The target is a metallopeptidase from Ignisphaera aggregans.

Target sequence: MLRYIIDRNIYDVLKDIVTTLDDVFSYILIDRVVVVRSYGSKTKALARIHALPSIWRYVLGKEAMYAIEVVDENFSKLGRDEQIKVLIHELLHIPFKFSGGLRGHGAYVNSRVVDRLYRIYISRKRING

Starting minibinder sequence: MKKLKLSPEVEEELVILILETRNDEEKIIEFFRKHGASEETLEVARRQLKEGRTLSDDDEDDQ

Modelled complex:
């Protein structure tokens, strides 16, 4: 049975990524993204992004909500640099309108873009502290 | 219709509920009722859940 918890430590990493790469991720409403950690999954995936139901818009009168799930069984085995690349990859699935949909793989969501953004992120962290 | 107000912490509880129950309509409706949703609000929520609407219905510009 899958169990989920709010992961505030990985959320802080995610927020740092969005802040450091604000020229790329300025459209992301970080307060509308939640990081969860899952336990008991049999998937090979490292992470997943969930676009949550429209009830936030129509019942709560709020912007879309996204949940980035890190799969503990797989994600916890990664070094921090690989974890950052995984999180960048999941962020790239969020569309520019912050619409509650998901962008598929292609010109914007692929390993080359992730690697380039990771190198920029690391460079900016070394310069800006 | 008056929008239901939830604290950030309660919104997190709703996220967990949705994920753990795989979007179980009855459990989500009961969550809203427990947190003070009006019957009008529950009717809107139930309709949207039954119709399978997502936030993406109006926002498919990147695919």
């Amino acid at each position: 049975m899958l169990r989920y918890i709010i992961d505030r430590n990985i959320y802080d990493v995610l927020k740092d990524i969005v802040t450091t790469l604000d020229d790329v991720f300025s459209y992301i409403l970080i307060d509308r993204v939640v990081v969860v950690r899952s336990y008991g999954s049999k998937t090979k995936a490292l992470a997943r992004i969930h676009a949550l139901p429209s009830i936030w818009r129509y019942v709560l009168g709020k912007e879309a909500m996204y949940a980035i799930e890190v799969v503990d069984e797989n994600f916890s085995k990664l070094g921090r640099d690989e974890q950052i690349k995984v999180l960048i990859h999941e962020l790239l699935h969020i569309p520019f309108k912050f619409s509650g949909g998901l962008r598929g793989h292609g010109a914007y969501v692929n390993s080359r873009v992730v690697d380039r953004l990771y190198r920029i992120y690391i460079s900016r962290k070394r310069i800006n502290g | 219709m008056k929008k239901l107000k939830l604290s950030p912490e309660v919104e997190e509880e709703l996220v967990i509920l949705i994920l753990e129950t795989r979007n179980d309509e009855e459990k989500i409706i009961e969550f809203f009722r427990k947190h003070g949703a009006s019957e009008e609000t529950l009717e809107v929520a139930r309709r949207q859940l039954k119709e399978g609407r997502t936030l993406s219905d109006d926002d498919e510009d990147d695919q």

All structures and effects on binding described here are computed, and none has been tested by experiment.

Modeling of L4F+L19A+T54Y gives much weaker binding, with no reliable pose. In the parent, here the starting design, L4 lies against target L60, L19 on helix 1 packs against target Y4, V36 and H50, and T54 has no steady partner. Alanine probably leaves the L19 site underfilled, although either new aromatic ring could also be responsible.

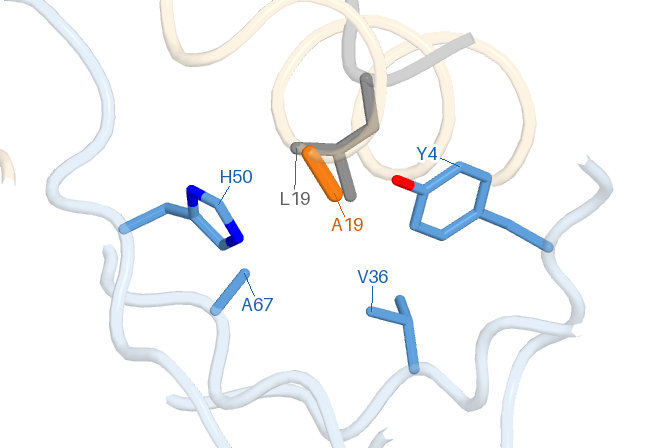
L19A is shown near target Y4, V36 and H50, with the old side chain in gray, the new one in orange and target residues in blue. Only one of the repeated predictions is pictured each time, with dashes for its possible hydrogen bonds; the discussion ignores those that don't recur across predictions.

As a result of E11W+L14W+Q63F, predicted affinity decreases. On helix 1, W11 trades the glutamate's salt bridges with target R32 and K62 for packing on M65, and W14 spreads from target W56 onto L52, L60 and M65. F63 finds no lasting partner. The binder shifts, and its I16 leaves target Y4. The added bulk apparently cannot repay the lost charge pairing and disturbed fit.

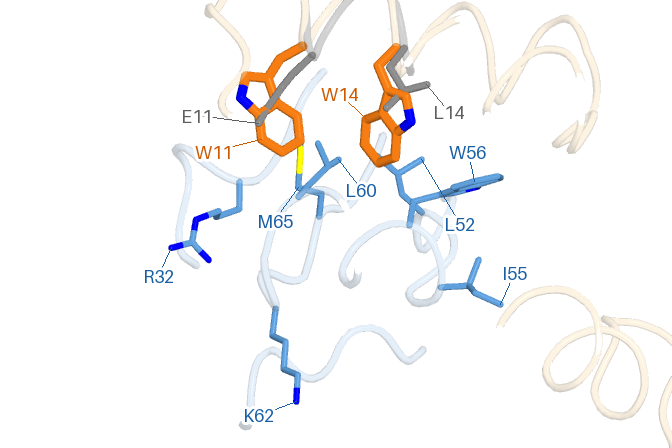
E11W and L14W are shown with target R32, W56, K62 and M65.

Predicted binding with E20I+Q48R+T54A worsens sharply, and the complex cannot be modeled with confidence. The parent's E20, on helix 1, hydrogen-bonds to the backbone of target Y4, which an isoleucine side chain cannot do. R48 also puts a charge where glutamine on helix 3 rested against target Y58. Either could matter, while position 54 had no stable contact to lose.

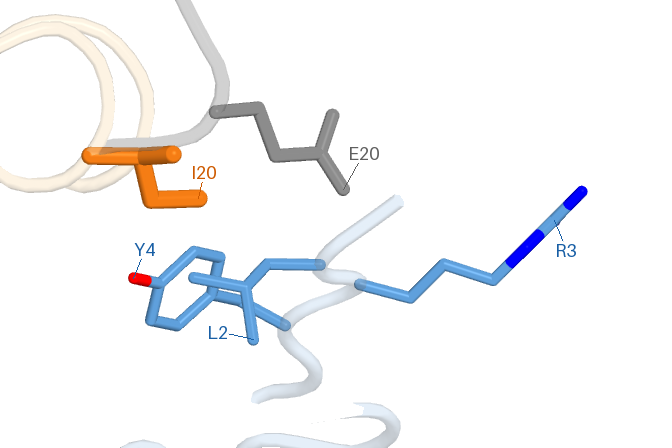
E20I, superposed on the parent's pose, is shown with target L2, R3 and Y4.

Against the target, the E11S+I18T+E20Q design is predicted to perform worse than the parent. S11 gives up the salt bridges and only grazes target W56. T18, on helix 1, keeps the packing on target P53 and W56 and adds a hydrogen bond to W56, while Q20 bonds to the backbone of target L2 instead of Y4. These neutral bonds seem a poor substitute for what the glutamates provided.

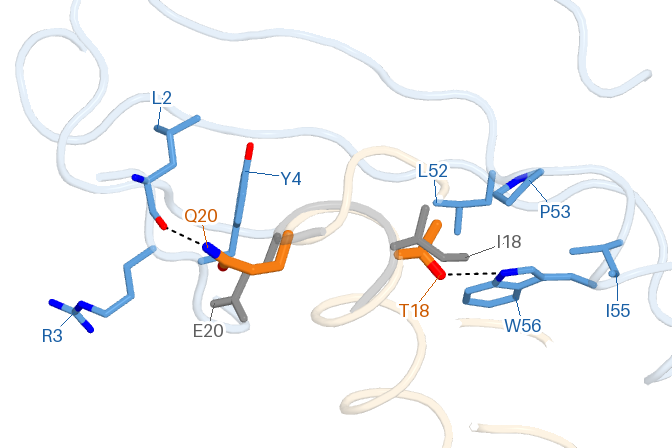
I18T and E20Q are shown with target L2, Y4, P53 and W56.

Once I18T+N23L is made, the modeled interaction is undermined. T18 still meets target P53 and W56, and L23 packs on P53, which the loop asparagine only brushed. Binder E11 also slips from target K62 toward L60. A small, polar threonine may cover the proline and tryptophan rings less well than isoleucine, but its effect is not separated from that of L23.

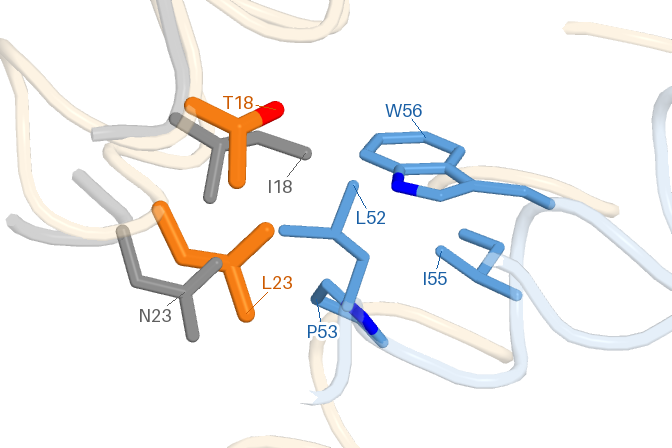
I18T and N23L are shown with target L52, P53, I55 and W56.

The calculation for T54I+L55Q+S56T gives tighter binding, and this design becomes the parent. These positions in the binder's C-terminal tail previously had no steady contacts. In a shifted pose, I54 packs on target H50 and P53, Q55 pairs its backbone with target A51 and touches L102, and T56 lies against target R48 and H50, hydrogen-bonding to the histidine. Binder D57 now pairs with the backbone of target I49 and bonds to H93.

The tail thus runs along a target strand. Isoleucine and threonine are β-branched and favor extended backbones, which may help it settle there, though the gain belongs to the mutations as a group.

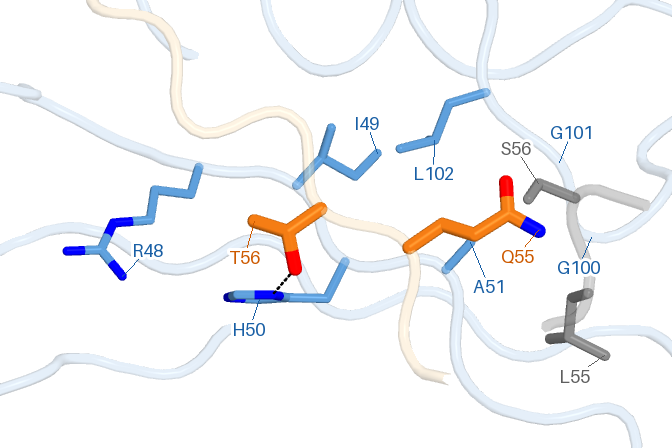
L55Q and S56T are shown with target R48, H50, A51 and L102, with the old binder superposed on the new pose.

With L19V+Q48M+D58Q, predicted affinity falls steeply. V19 and M48 keep their predecessors' partners, but Q58 loses the salt bridge that the tail's aspartate made with target R48. The pose moves, bringing binder R22 near that same positive arginine and breaking the bond from binder E20 to target Y4. Lost charge pairing and a shorter side chain at 19 are both plausible causes.

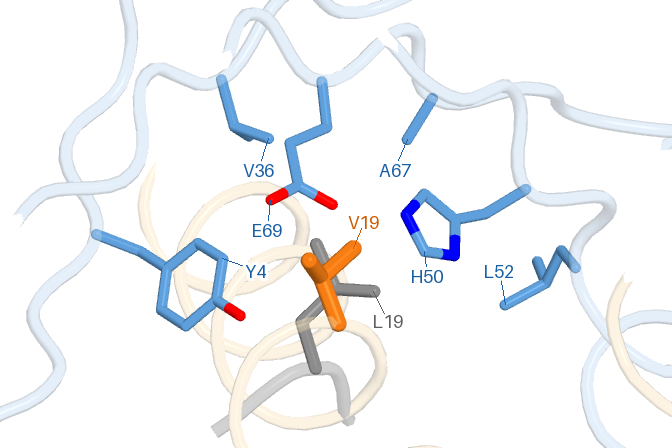
L19V is shown with target Y4, V36 and H50.

Modeled binding with L6V+E11R+D58S worsens greatly. V6, in the N-terminal loop, still touches target L60. R11 reaches target M65 but sets a positive charge beside R32, replacing attraction with likely repulsion, and S58 loses the salt bridge to target R48. As the binder shifts, its V15 leaves target L52 and W56, and its E20 loses the bond to Y4.

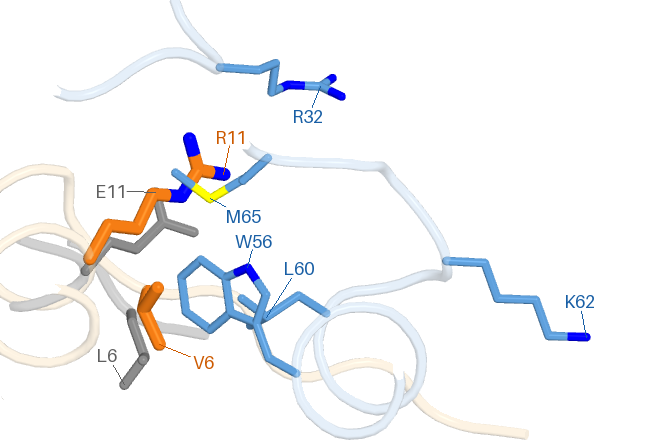
E11R and L6V are shown with target R32, L60, K62 and M65.

The L4A+L14V+D57E design is expected to bind the target less well than the parent does. A4 retains the backbone bond to target V59 but no longer packs on L60, and V14 meets target W56 with a smaller side chain. E57 stays paired with target I49 and reaches L102, but the hydrogen bond to H93 passes to binder D59. Trimming the leucines may cost nonpolar contact even though the backbone bonds survive.

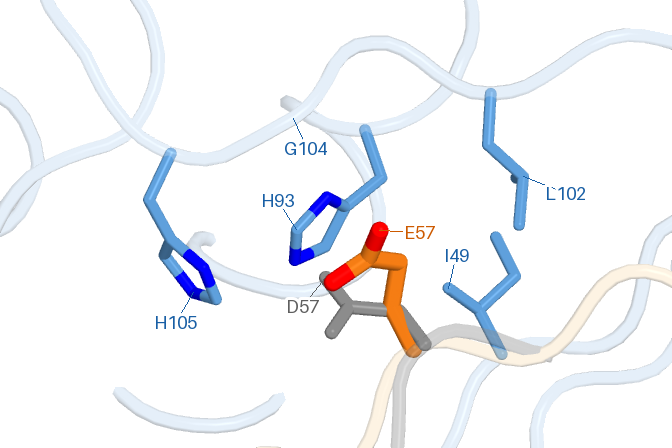
D57E is shown with target I49, H93 and L102.

Introducing I18M+E20A weakens the predicted interaction. M18 adds target I55 to its contacts with P53 and W56, while binder L49 loses touch with P53. A20 still lies against target Y4 but cannot hydrogen-bond to its backbone. That missing bond is a likely cost, consistent with the earlier replacements of E20.

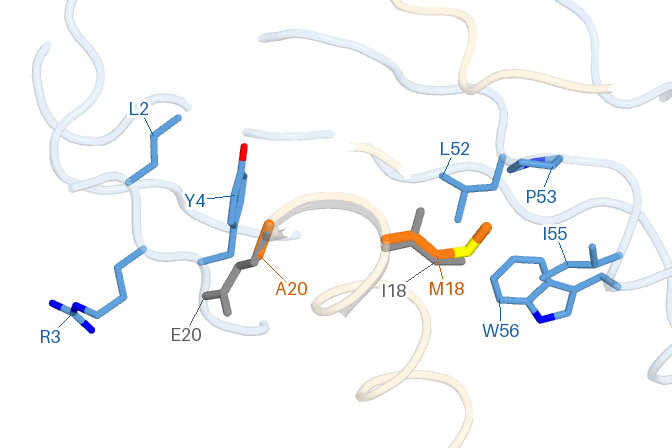
I18M and E20A are shown with target Y4, P53, I55 and W56.

Computed binding for L14K+D57Y is far weaker, and no dependable pose emerges. Lysine puts a charge where the parent's leucine covers target W56, and tyrosine puts a large ring where aspartate fitted beside target I49 and H93. Burial of the charge or crowding by the ring could each explain the result.

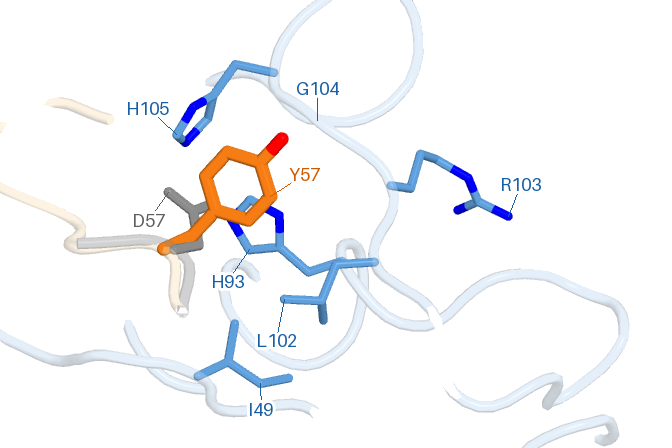
D57Y is shown with target I49, H93, L102 and H105.

As a result of L14W+F32L+Q48H, modeled affinity decreases. W14 spreads across target I55, W56, V59 and L60, and H48 touches target I55 as well as Y58. On helix 2, however, L32 scarcely reaches target I55 and V59, where phenylalanine packed. Binder V44 and L49 also lose their contacts with target Y58 and P53, respectively. Extra bulk at 14 apparently does not make up for looser packing nearby.

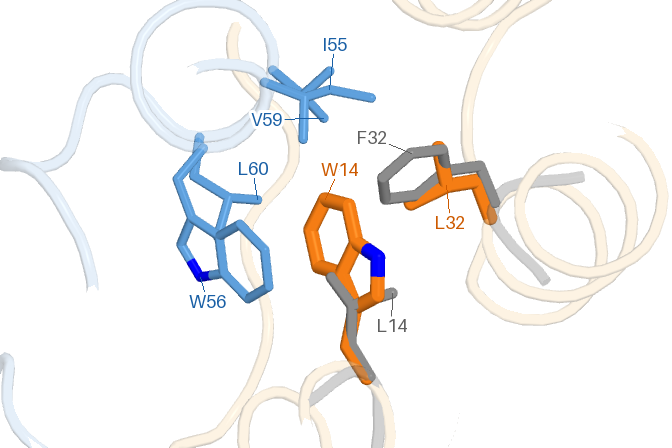
L14W and F32L are shown with target I55, W56, V59 and L60.

Predicted binding with N23Q+D57S improves, and these mutations are carried forward into a new parent. The longer Q23 packs on target P53. S57 gives up the aspartate's hydrogen bond to target H93, but keeps the backbone pairing with I49 and adds a side-chain bond to that same backbone. A small hydroxyl may secure the tail well here, and it removes a negative charge near target E90. Binder I54 also gains contact with target L52, while D58 stops packing on R48. Neither mutation is tested alone.

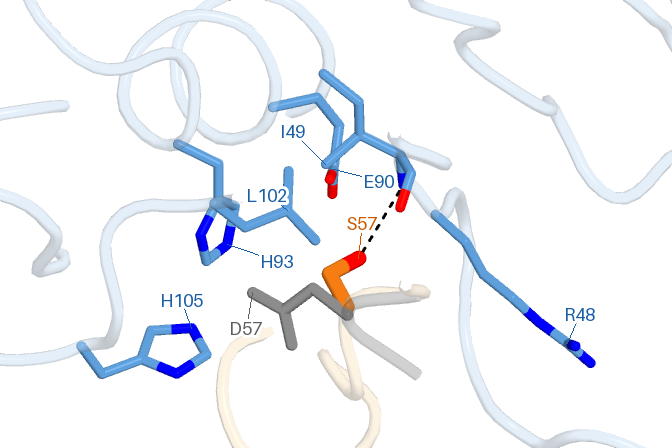
D57S is shown with target I49, E90 and H93.

In the model, the K3R+E11M+E20D design performs worse than the parent. R3 reproduces the lysine's contacts, including the bond to the backbone of target Y58. M11 exchanges salt bridges and a hydrogen bond to target W56 for packing on L60 and M65. D20 keeps its charge yet hardly reaches target R3 and Y4, suggesting that length matters at this position.

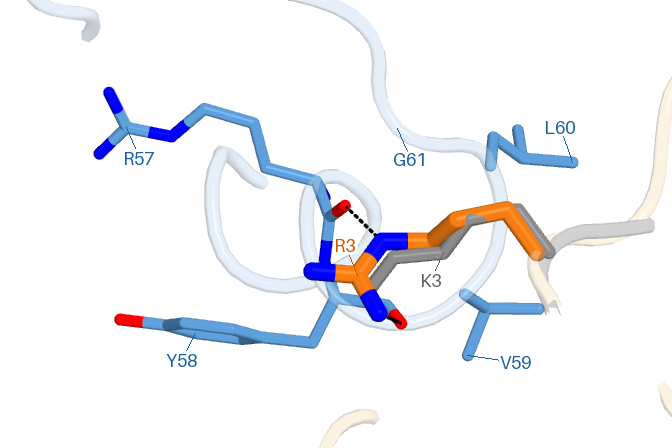
K3R is shown with target Y58, V59, L60 and G61.

Once E11A+E12M is made, the predicted interaction is weakened. A11 loses the links to target R32 and K62 and makes only glancing contact with W56. Next to it on helix 1, M12 keeps target I6 and gains V34, but forfeits the salt bridge to R8. These basic target residues appear to prefer acidic partners to additional nonpolar surface.

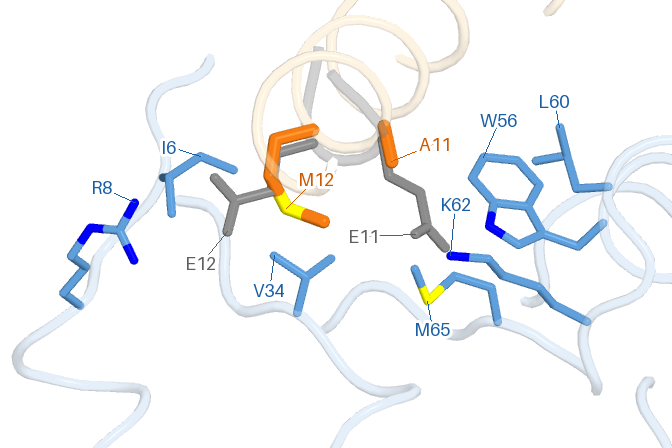
E11A and E12M are shown with target I6, R8, V34 and K62.

The estimate for S38T+E51K is essentially unaltered binding, and the parent is retained. Neither loop position 38 nor position 51 on helix 3 has a steady target contact before or after, which probably explains why even a charge reversal is tolerated.

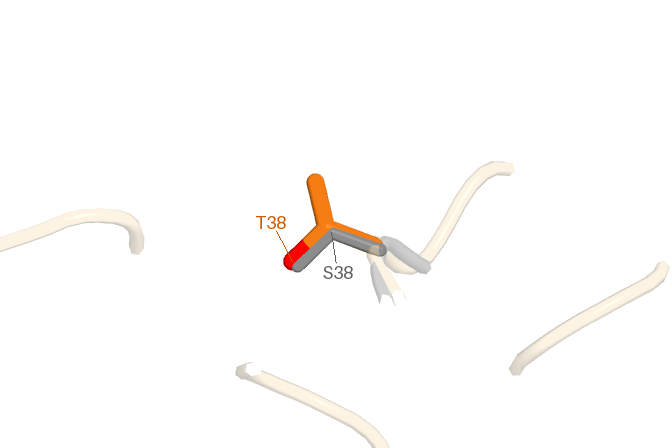
S38T is shown with no target residue close enough to be drawn.

With T41I+E43K+Q55I, predicted affinity holds, and the parent stays. On helix 3, position 41 still only skims target V59, and position 43 remains without a partner. In the tail, isoleucine at 55 keeps the backbone pairing with target A51 and adds packing on L102. This position seems to work mainly through its backbone.

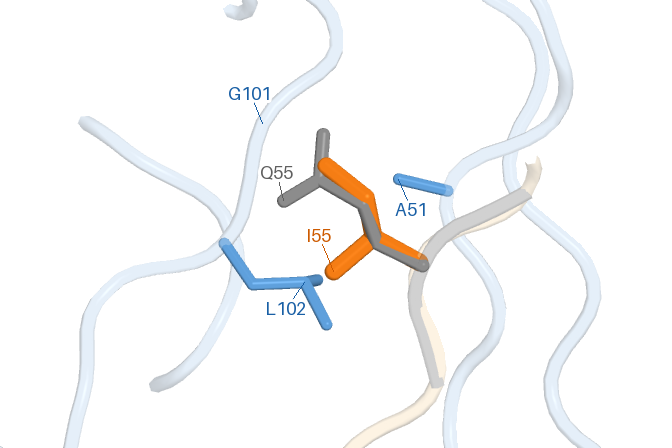
Q55I is shown with target A51, G101 and L102.

Computed binding with M1F+E20R+I28F worsens severely. F1 remains marginal at target Y58, and F28 on helix 2 loses the isoleucine's faint contact with target I55. R20 packs on target Y4 without the backbone bond, and its positive charge may be unwelcome near target R3. Binder E11, V44 and L49 also lose contacts, so the disruption extends beyond the mutated sites.

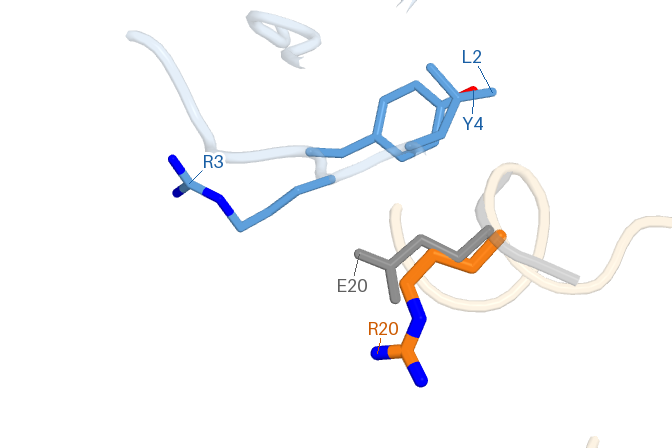
E20R is shown with target L2, R3 and Y4.

Against the target, the Q48V+E60H design is predicted to perform on par with the parent and does not replace it. V48 exchanges a hydrogen bond to target S54 for packing on S54 and I55, while keeping Y58. In the tail, H60 loses the bond to target T43 and only brushes A45. The gains and losses may cancel, or each may be minor.

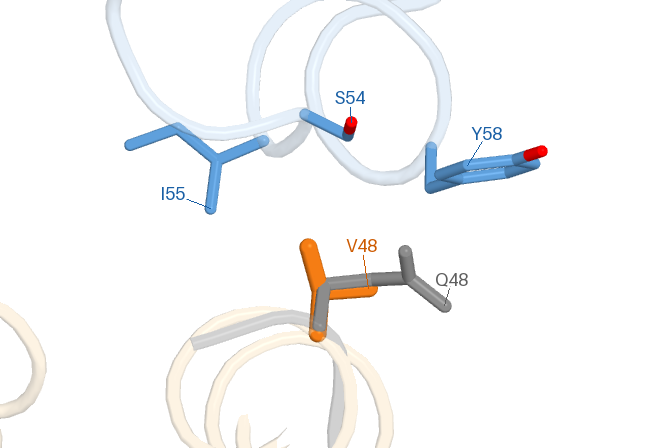
Q48V is shown with target S54, I55 and Y58.

The best design overall carries N23Q+T54I+L55Q+S56T+D57S. It is predicted to bind far better than the starting design, through a confidently modeled interface.

Final sequence: MKKLKLSPEVEEELVILILETRQDEEKIIEFFRKHGASEETLEVARRQLKEGRIQTSDDEDDQ

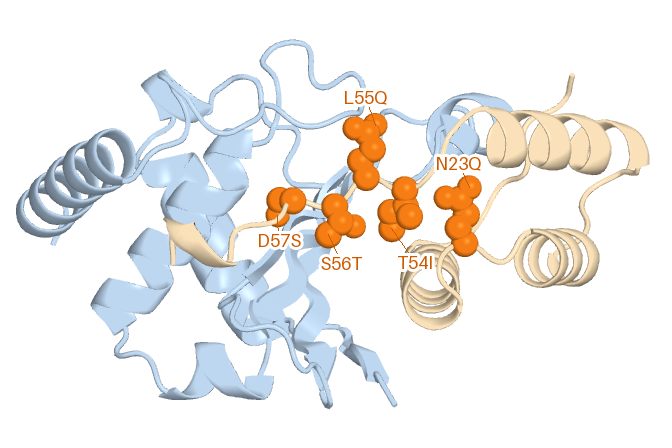
The final complex is shown with the target in pale blue, the binder in pale orange and side chains that differ from the start as orange spheres.

The predictions favor a binder that covers the target's nonpolar surface with side chains of closely matched size. On helix 1, L14, V15 and I18 surround target W56, while I16 and L19 pack on the strands around target Y4. Binder L4 and L6 cover target L60, and F32 covers target I55 and V59. Designs that shrink or enlarge residues at 4, 14, 18 or 19 fare worse, although always in the company of other mutations.

Around this patch, the models favor glutamates: at 11 for target R32 and K62, at 20 for the backbone of target Y4, and, on thinner evidence, at 12 for target R8. Every design replacing one of them is predicted to bind less well. Removing D58 also accompanies large losses, though its contact with target R48 does not persist in the final model.

The predicted gains come with a tail that pairs along target I49 to A51, using β-branched residues at 54 and 56 and a small serine at 57, together with glutamine at 23 against target P53. Binder positions 38, 41, 43, 51, 55 and 60 appear more tolerant. The predictions argue against positive charge at 11, 14 or 20, larger side chains at 57, and trading well-placed salt bridges or hydrogen bonds on helix 1 for extra bulk.